# Mutating a minibinder against a Trm112 family protein

The target is a bacterial Trm112 family protein.

Target sequence: MRAEVSLHPCPKGSLLKPLIPKPMIDKELLEILVCPETGEPLEEAGREIIVRLNELVELGTLVDRSGERVSEKIEGGLICRGGEYLYPVRENIPILLIENSIPVA

Starting binder sequence: SSELPEEVKELLEEYAEELEEILENLPLEEVKEELGKLYVDFGNRLREMGIPEKAARIALKRFKKMIMKVLEKAKERQ

The two are predicted to dock like this:
Amino acid sequence: MRAEVSLHPCPKGSLLKPLIPKPMIDKELLEILVCPETGEPLEEAGREIIVRLNELVELGTLVDRSGERVSEKIEGGLICRGGEYLYPVRENIPILLIENSIPVA
Amino acid sequence: SSELPEEVKELLEEYAEELEEILENLPLEEVKEELGKLYVDFGNRLREMGIPEKAARIALKRFKKMIMKVLEKAKERQ
Repeated sequence: MRAEVSLHPCPKGSLLKPLIPKPMIDKELLEILVCPETGEPLEEAGREIIVRLNELVELGTLVDRSGERVSEKIEGGLICRGGEYLYPVRENIPILLIENSIPVA
Repeated sequence: SSELPEEVKELLEEYAEELEEILENLPLEEVKEELGKLYVDFGNRLREMGIPEKAARIALKRFKKMIMKVLEKAKERQ
């Protein structure tokens, strides 16, 4: 054990609340949201898509629908059924702006 | 507390009035439908006004809070 606690710098019931990932958005909010382009319901994008997009963000090669480079990692995304575009979620805020949607393959 | 353009602050006030009417006049399930449409409509208004993305995020964050408050109030009277 280090000083008092083994490898844990914080005790159980930690004051480090932000270390545990939160759900991307509130479920009740998701249920009421609609796609800005089609009006259809939205669903959370799978984790694999988010990881892949963030790899492209790190490489500096991801561009949004307006052609602007996405330079900030996304925490999650929303996609309409069968959708070709992902709407980023940042700080639990759905960015439902068509220009900022991201093409997904 | 955020630095929003005055036109965005005025837009938020317009939508606050609409939210109040929705809450006062519709049952819960219709409130939900209108809230989803308003979130998109608000975003479209920011786009049409040419609001930069960073300011638009701030506005969307504030509008999300307003929507969730209305949803909570609609659920309480159910």

Nothing here is measured in the lab: the structures and the effect of every mutation are computed predictions.

1. The starting binder is our first template, and swapping in V to E at position 40 impairs predicted binding. On the binder's second helix, V40 rests against the target's V34, P36 and L96, whereas glutamate keeps only P36. A charge probably sits poorly on so nonpolar a patch. We keep valine.

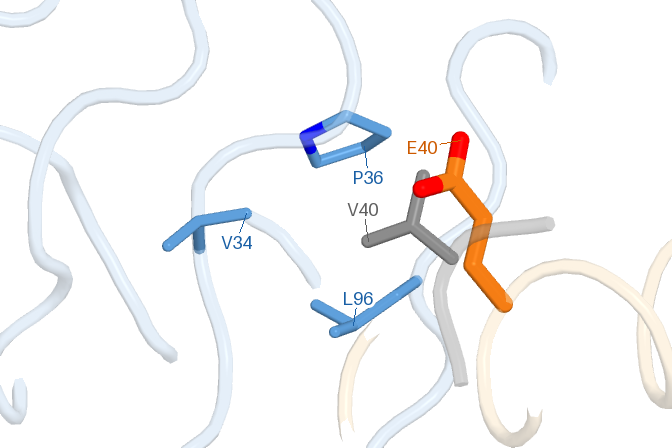
V to E at position 40 beside target V34, P36 and L96, with the old side chain gray, the new one orange and target residues blue. Dashes in these pictures mark polar contacts in a single prediction; a bond that most other predictions lack is treated as absent in the text.

2. For M to L at position 68, on the third helix, predicted affinity is essentially unaltered. Methionine lies against the target's L29, and leucine holds that contact while adding D26 and E28. Binder K64 also gains a salt bridge to target D26, but the additions bring no clear benefit. Either nonpolar residue seems adequate, and methionine stays.

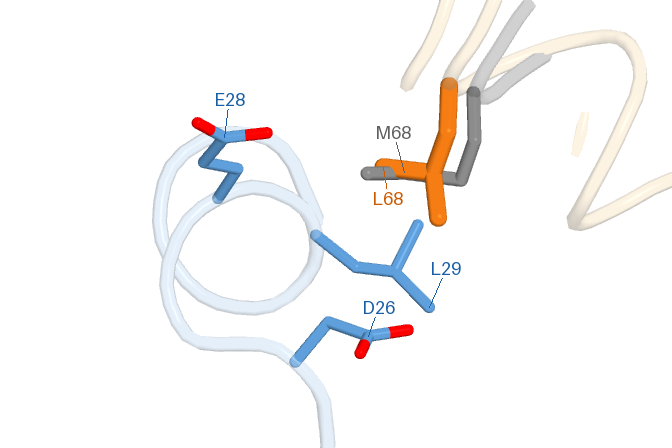
M to L at position 68, with target D26, E28 and L29.

3. The modelled effect of L to M at position 60, judged against the template, is neutral. This third-helix leucine only grazes the target's I93, P94 and I95, and methionine grazes I93 alone. Trading one light hydrophobic contact for another apparently costs little. The template is unchanged.

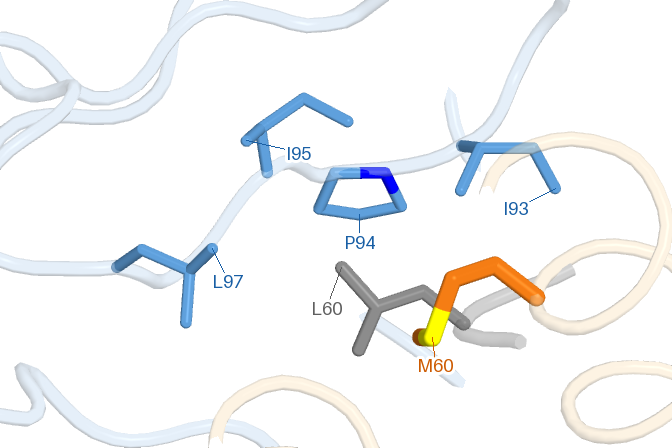
L to M at position 60, with target I93, P94, I95 and L97.

4. Should the binder carry L to V at position 35, its affinity is predicted to fall. Leucine reaches from the second helix to the target's I32, which the shorter valine hardly meets. Lost reach is the likely cause, and new polar contacts from binder K64 do not compensate. Leucine stays.

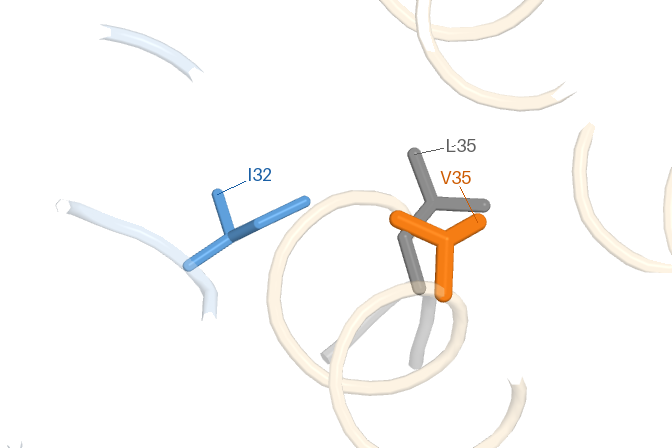
L to V at position 35, with target I32.

5. With K to Y at position 32, the binder is predicted to engage the target less readily. Both side chains lean from the second helix onto the target's I32, so the contacts do not explain the loss. We keep lysine.

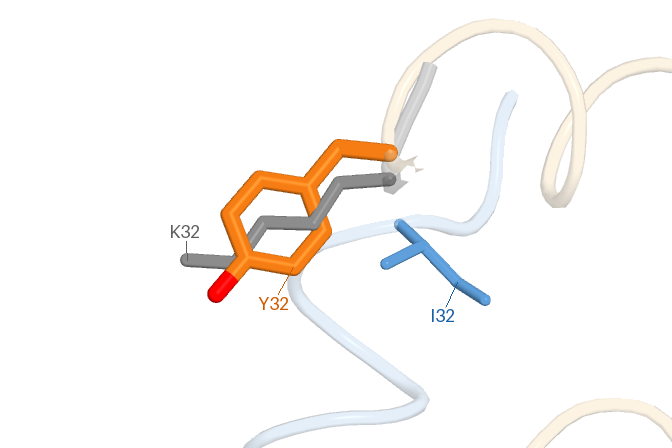
K to Y at binder position 32, with target I32.

6. One would expect the mutant with V to W at position 40 to bind far more weakly than the template. Tryptophan still meets the target's P36 and L96 but loses V34. Being hydrophobic is evidently not enough, and the ring is probably too bulky for a space that suits valine. The mutation is dropped.

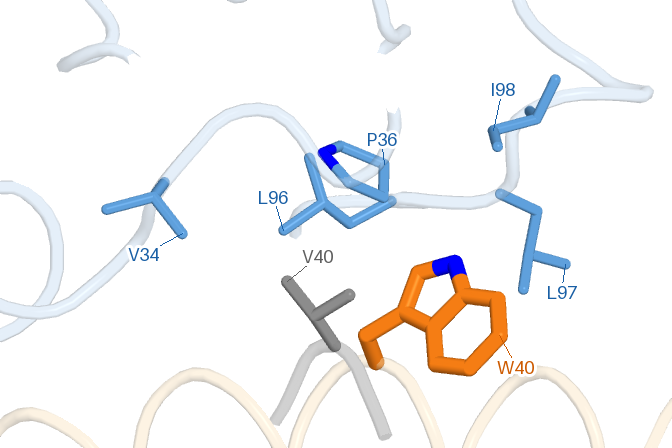
V to W at position 40, with target V34, P36, L96, L97 and I98.

7. Introduced into the template, N to K at position 44 boosts predicted binding. The second-helix asparagine has no lasting contact with the target, while lysine hydrogen-bonds to the backbone of target P36. Binder R47 also settles against target L97. A longer, positive side chain seems to suit this spot, though the hydrogen bond need not be the reason. This mutant becomes the template.

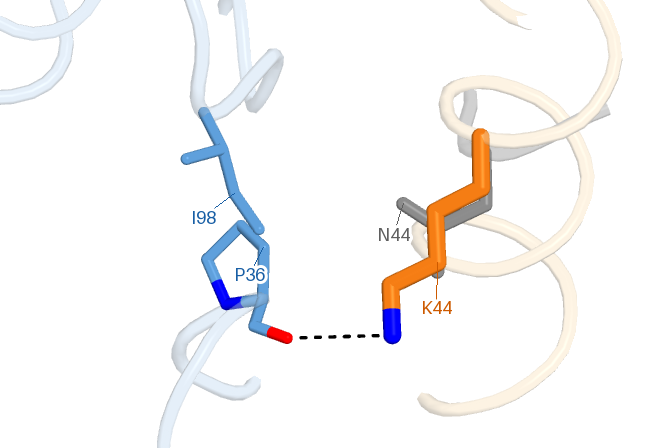
N to K at position 44, with target P36 and I98.

8. For G to S at position 36, predicted affinity is compromised. Glycine, on the second helix, just brushes the target's I32 and V34, and serine hydrogen-bonds to the backbone of both. Further along the helix, however, binder V40, K44 and R47 lose target V34, P36 and L97 respectively. Even a small side chain may shift how the helix sits, so glycine stays.

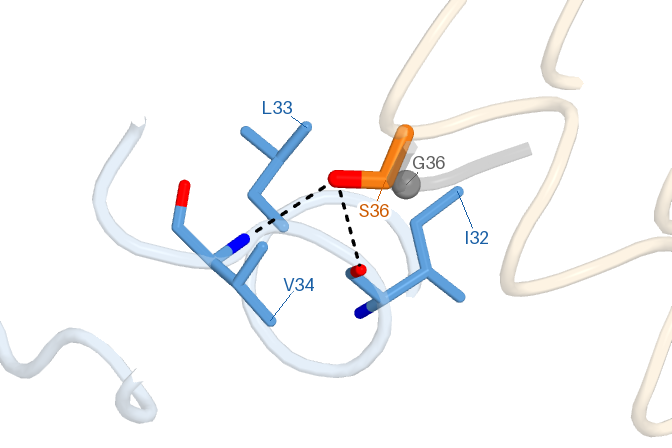
G to S at position 36, with target I32, L33 and V34.

9. The computed effect of L to V at position 60 is a reduction in binding. In the current template, leucine nestles against the target's I95 and L97. Valine meets I93 instead, and the bond from binder K44 to target P36 disappears. Valine is probably too short to cover the same surface, and we keep leucine.

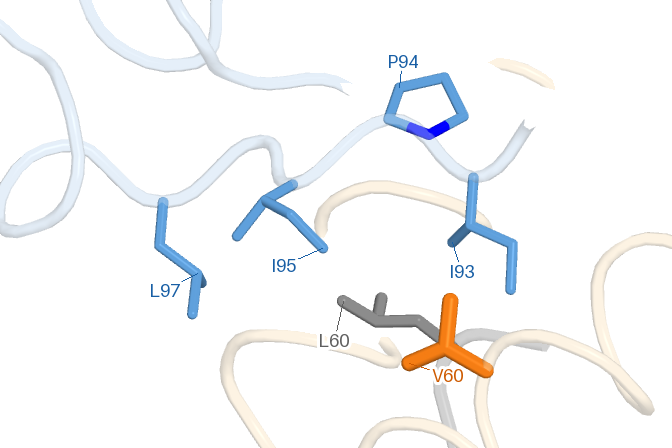
L to V at position 60, with target I93, P94, I95 and L97.

10. If the binder carries L to I at position 71, its predicted affinity holds steady. On the third helix, leucine only skims the target's E28. Isoleucine reaches target I32, but binder L35 loses its hold on that same residue, so gain and loss may cancel. The template stands.

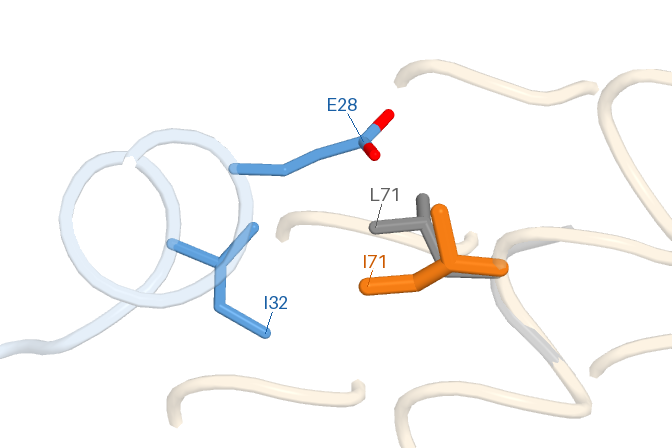
L to I at position 71, with target E28 and I32.

11. Given L to K at position 35, the binder is predicted to bind far less readily. Lysine makes only glancing contact with the target's I32, which leucine covers. It probably pays twice, by giving up hydrophobic packing and by bringing a charge to a nonpolar spot. Leucine is retained.

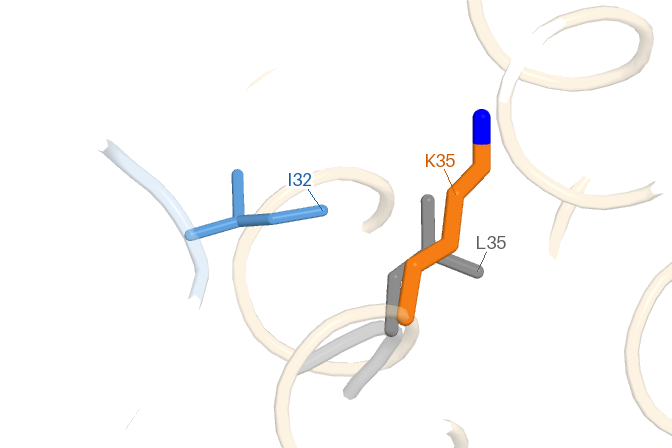
L to K at position 35, with target I32.

12. One would expect the mutant with L to M at position 35 to bind about as tightly as the template. Methionine preserves the contact with target I32, and binder L71 now meets target E28 and I32. Taken with valine and lysine, this suggests that the position needs both reach and nonpolar character. With no clear gain, we keep leucine.

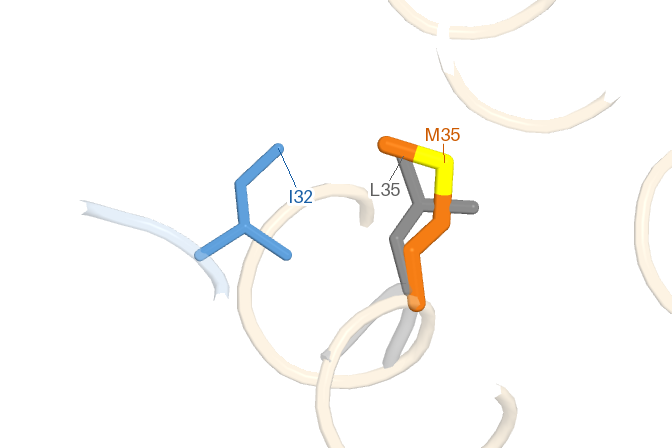
L to M at position 35, with target I32.

13. Swapped into the template, K to S at position 61 does not appreciably alter predicted binding. Both residues touch the target's I93 from the third helix, although binder R47 loses target L97 in the mutant. Lysine's length and charge appear dispensable here, but the template stays as it is.

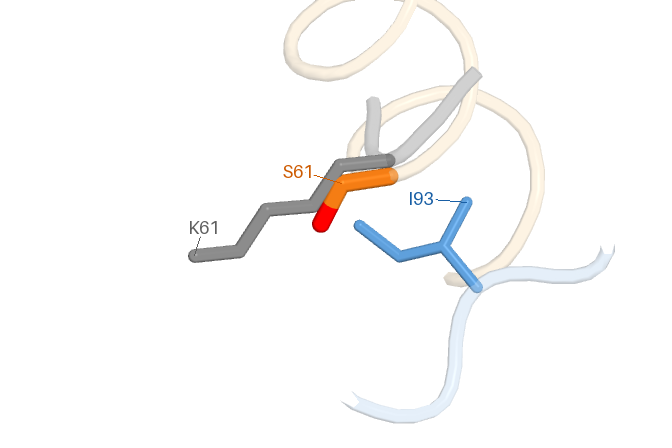
K to S at position 61, with target I93.

14. For R to K at position 57, modelled affinity is compromised. The third-helix arginine forms a salt bridge with the target's E72 and lies against its R90, despite their like charges. Lysine turns to target E91 and I93, forming a salt bridge with the former. Meanwhile binder L60 loses target I95 and L97, and binder K44 loses its backbone bond. These wider losses may explain the drop. Arginine stays.

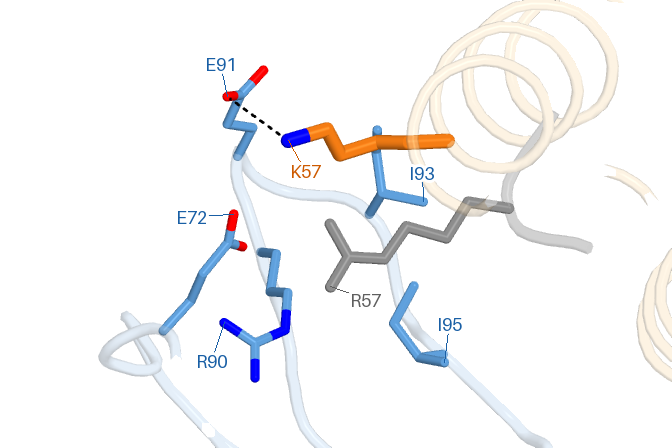
R to K at position 57, with target E72, R90, E91, I93 and I95.

15. The predicted effect of Y to L at position 39 is a large reduction in binding. From the second helix, tyrosine presses against the target's L33, P94 and L96 and hydrogen-bonds to the P94 backbone. Leucine scarcely reaches these residues and cannot make the bond. The ring looks like a central anchor, and we keep it.

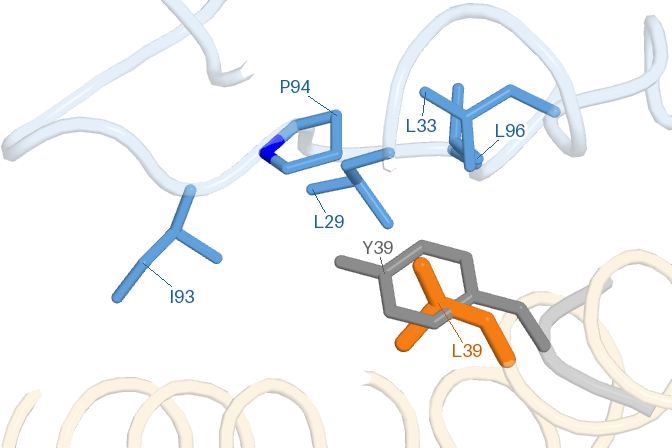
Y to L at position 39, with target L29, L33, I93, P94 and L96.

16. Should the binder carry Y to F at position 39, its affinity is expected to fall. Phenylalanine keeps the contacts with target L33, P94 and L96 but lacks the hydroxyl that bonds to the P94 backbone. The loss is smaller than with leucine, which suggests that ring and hydroxyl each contribute. Tyrosine stays.

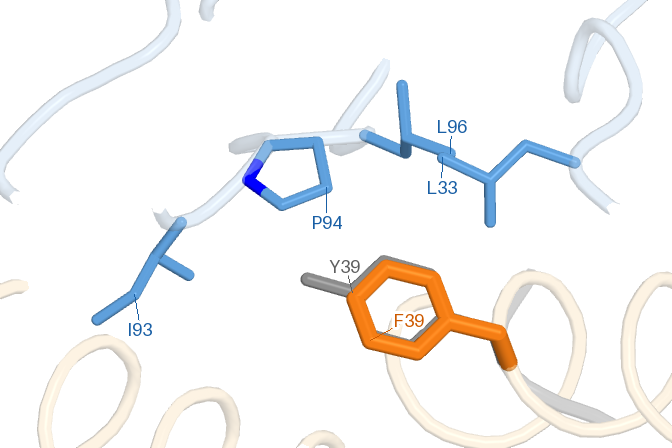
Y to F at position 39, with target L33, I93, P94 and L96.

17. With R to D at position 57, the binder is predicted to bind much as before. Aspartate gives up the salt bridge to target E72 but forms one with target R90, replacing a repulsion with an attraction. Unlike the lysine mutant, this one also preserves the packing of binder L60, which may matter more than the sign of the charge. The template keeps arginine.

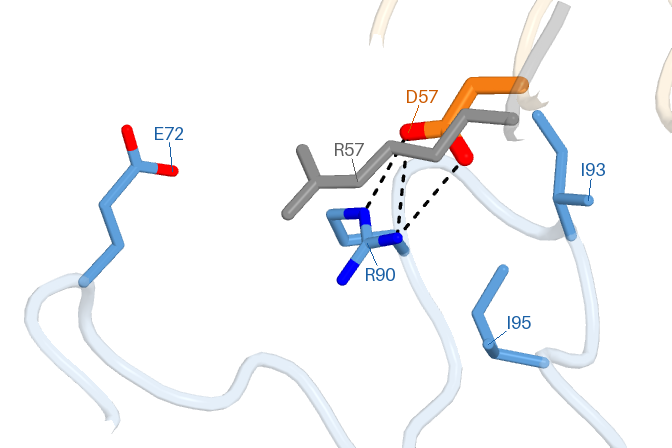
R to D at position 57, with target E72, R90, I93 and I95.

18. One would expect the mutant with R to E at position 47 to bind more tightly than the template. Arginine, on the second helix, touches the target's L97 and forms a salt bridge with its E99. Glutamate lies against target L97 and I98 and hydrogen-bonds to the backbone of I98 and E99. A carboxylate can accept bonds from backbone amides, and these apparently outweigh both the lost salt bridge and the like charge of E99. This mutant becomes the template.

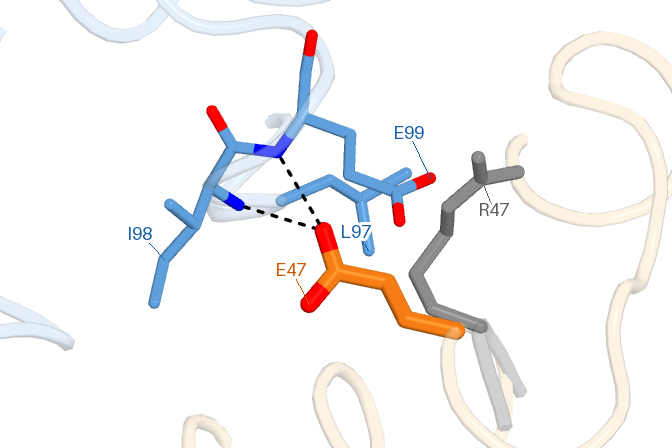
R to E at position 47, with target L97, I98 and E99.

19. Placed in the new template, K to R at position 44 leaves predicted binding about the same. Lysine touches the target's P36 and bonds to its backbone, whereas arginine finds no stable partner, and binder E47 loses its packing against target I98. The contacts do not explain this tolerance, but it suggests that the P36 bond is not essential here. Lysine stays.

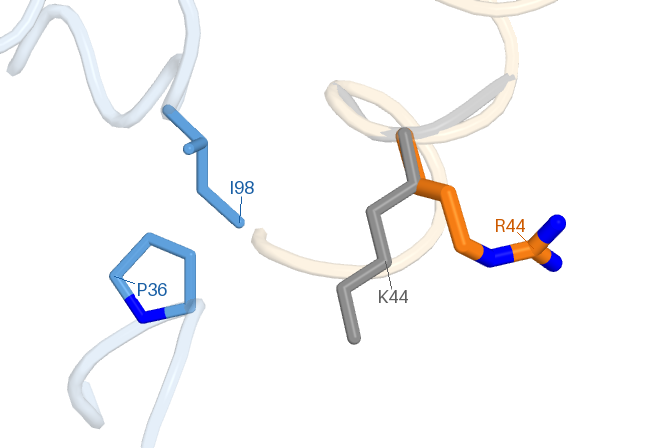
K to R at position 44, with target P36 and I98.

The best design is mutant 18, which combines N to K at position 44 with R to E at position 47. It is predicted to bind far better than the starting binder, and its interface is modelled with confidence.

Final binder sequence: SSELPEEVKELLEEYAEELEEILENLPLEEVKEELGKLYVDFGKRLEEMGIPEKAARIALKRFKKMIMKVLEKAKERQ

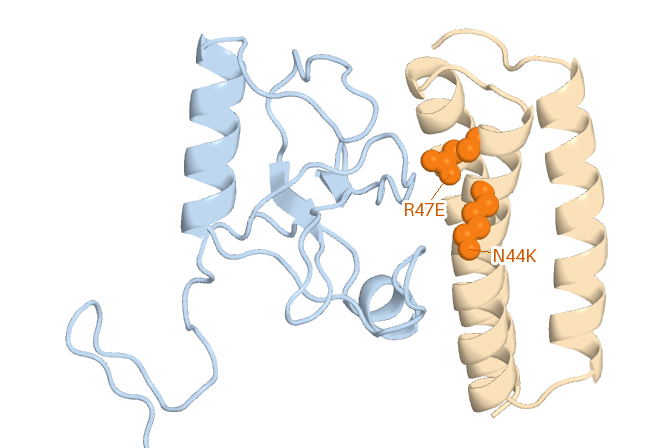
The final complex, with the target pale blue, the binder pale orange and the mutated side chains, K44 and E47, as orange spheres.

The predictions favor a binder whose second and third helices fit closely against the target's nonpolar residues. Position 39 wants tyrosine, with its ring against target L33, P94 and L96 and its hydroxyl on the P94 backbone. Positions 35 and 60 want nonpolar side chains with the reach of leucine or methionine, the first facing target I32 and the second the loop around I95. Glycine is preferred at 36, compact valine at 40, and lysine over tyrosine at 32.

Among the binder's polar positions, the predictions favor a long, positive side chain at 44 and a glutamate at 47 that bonds to the backbone of target I98 and E99. Position 57 accepts arginine or aspartate, paired with target E72 or R90 respectively, but fares worse with lysine. Positions 61, 68 and 71 tolerate the substitutions tried. The changes to avoid are charge at 35 or 40, added bulk at 36 or 40, shorter side chains at 35 or 60, and loss of the ring or hydroxyl at 39.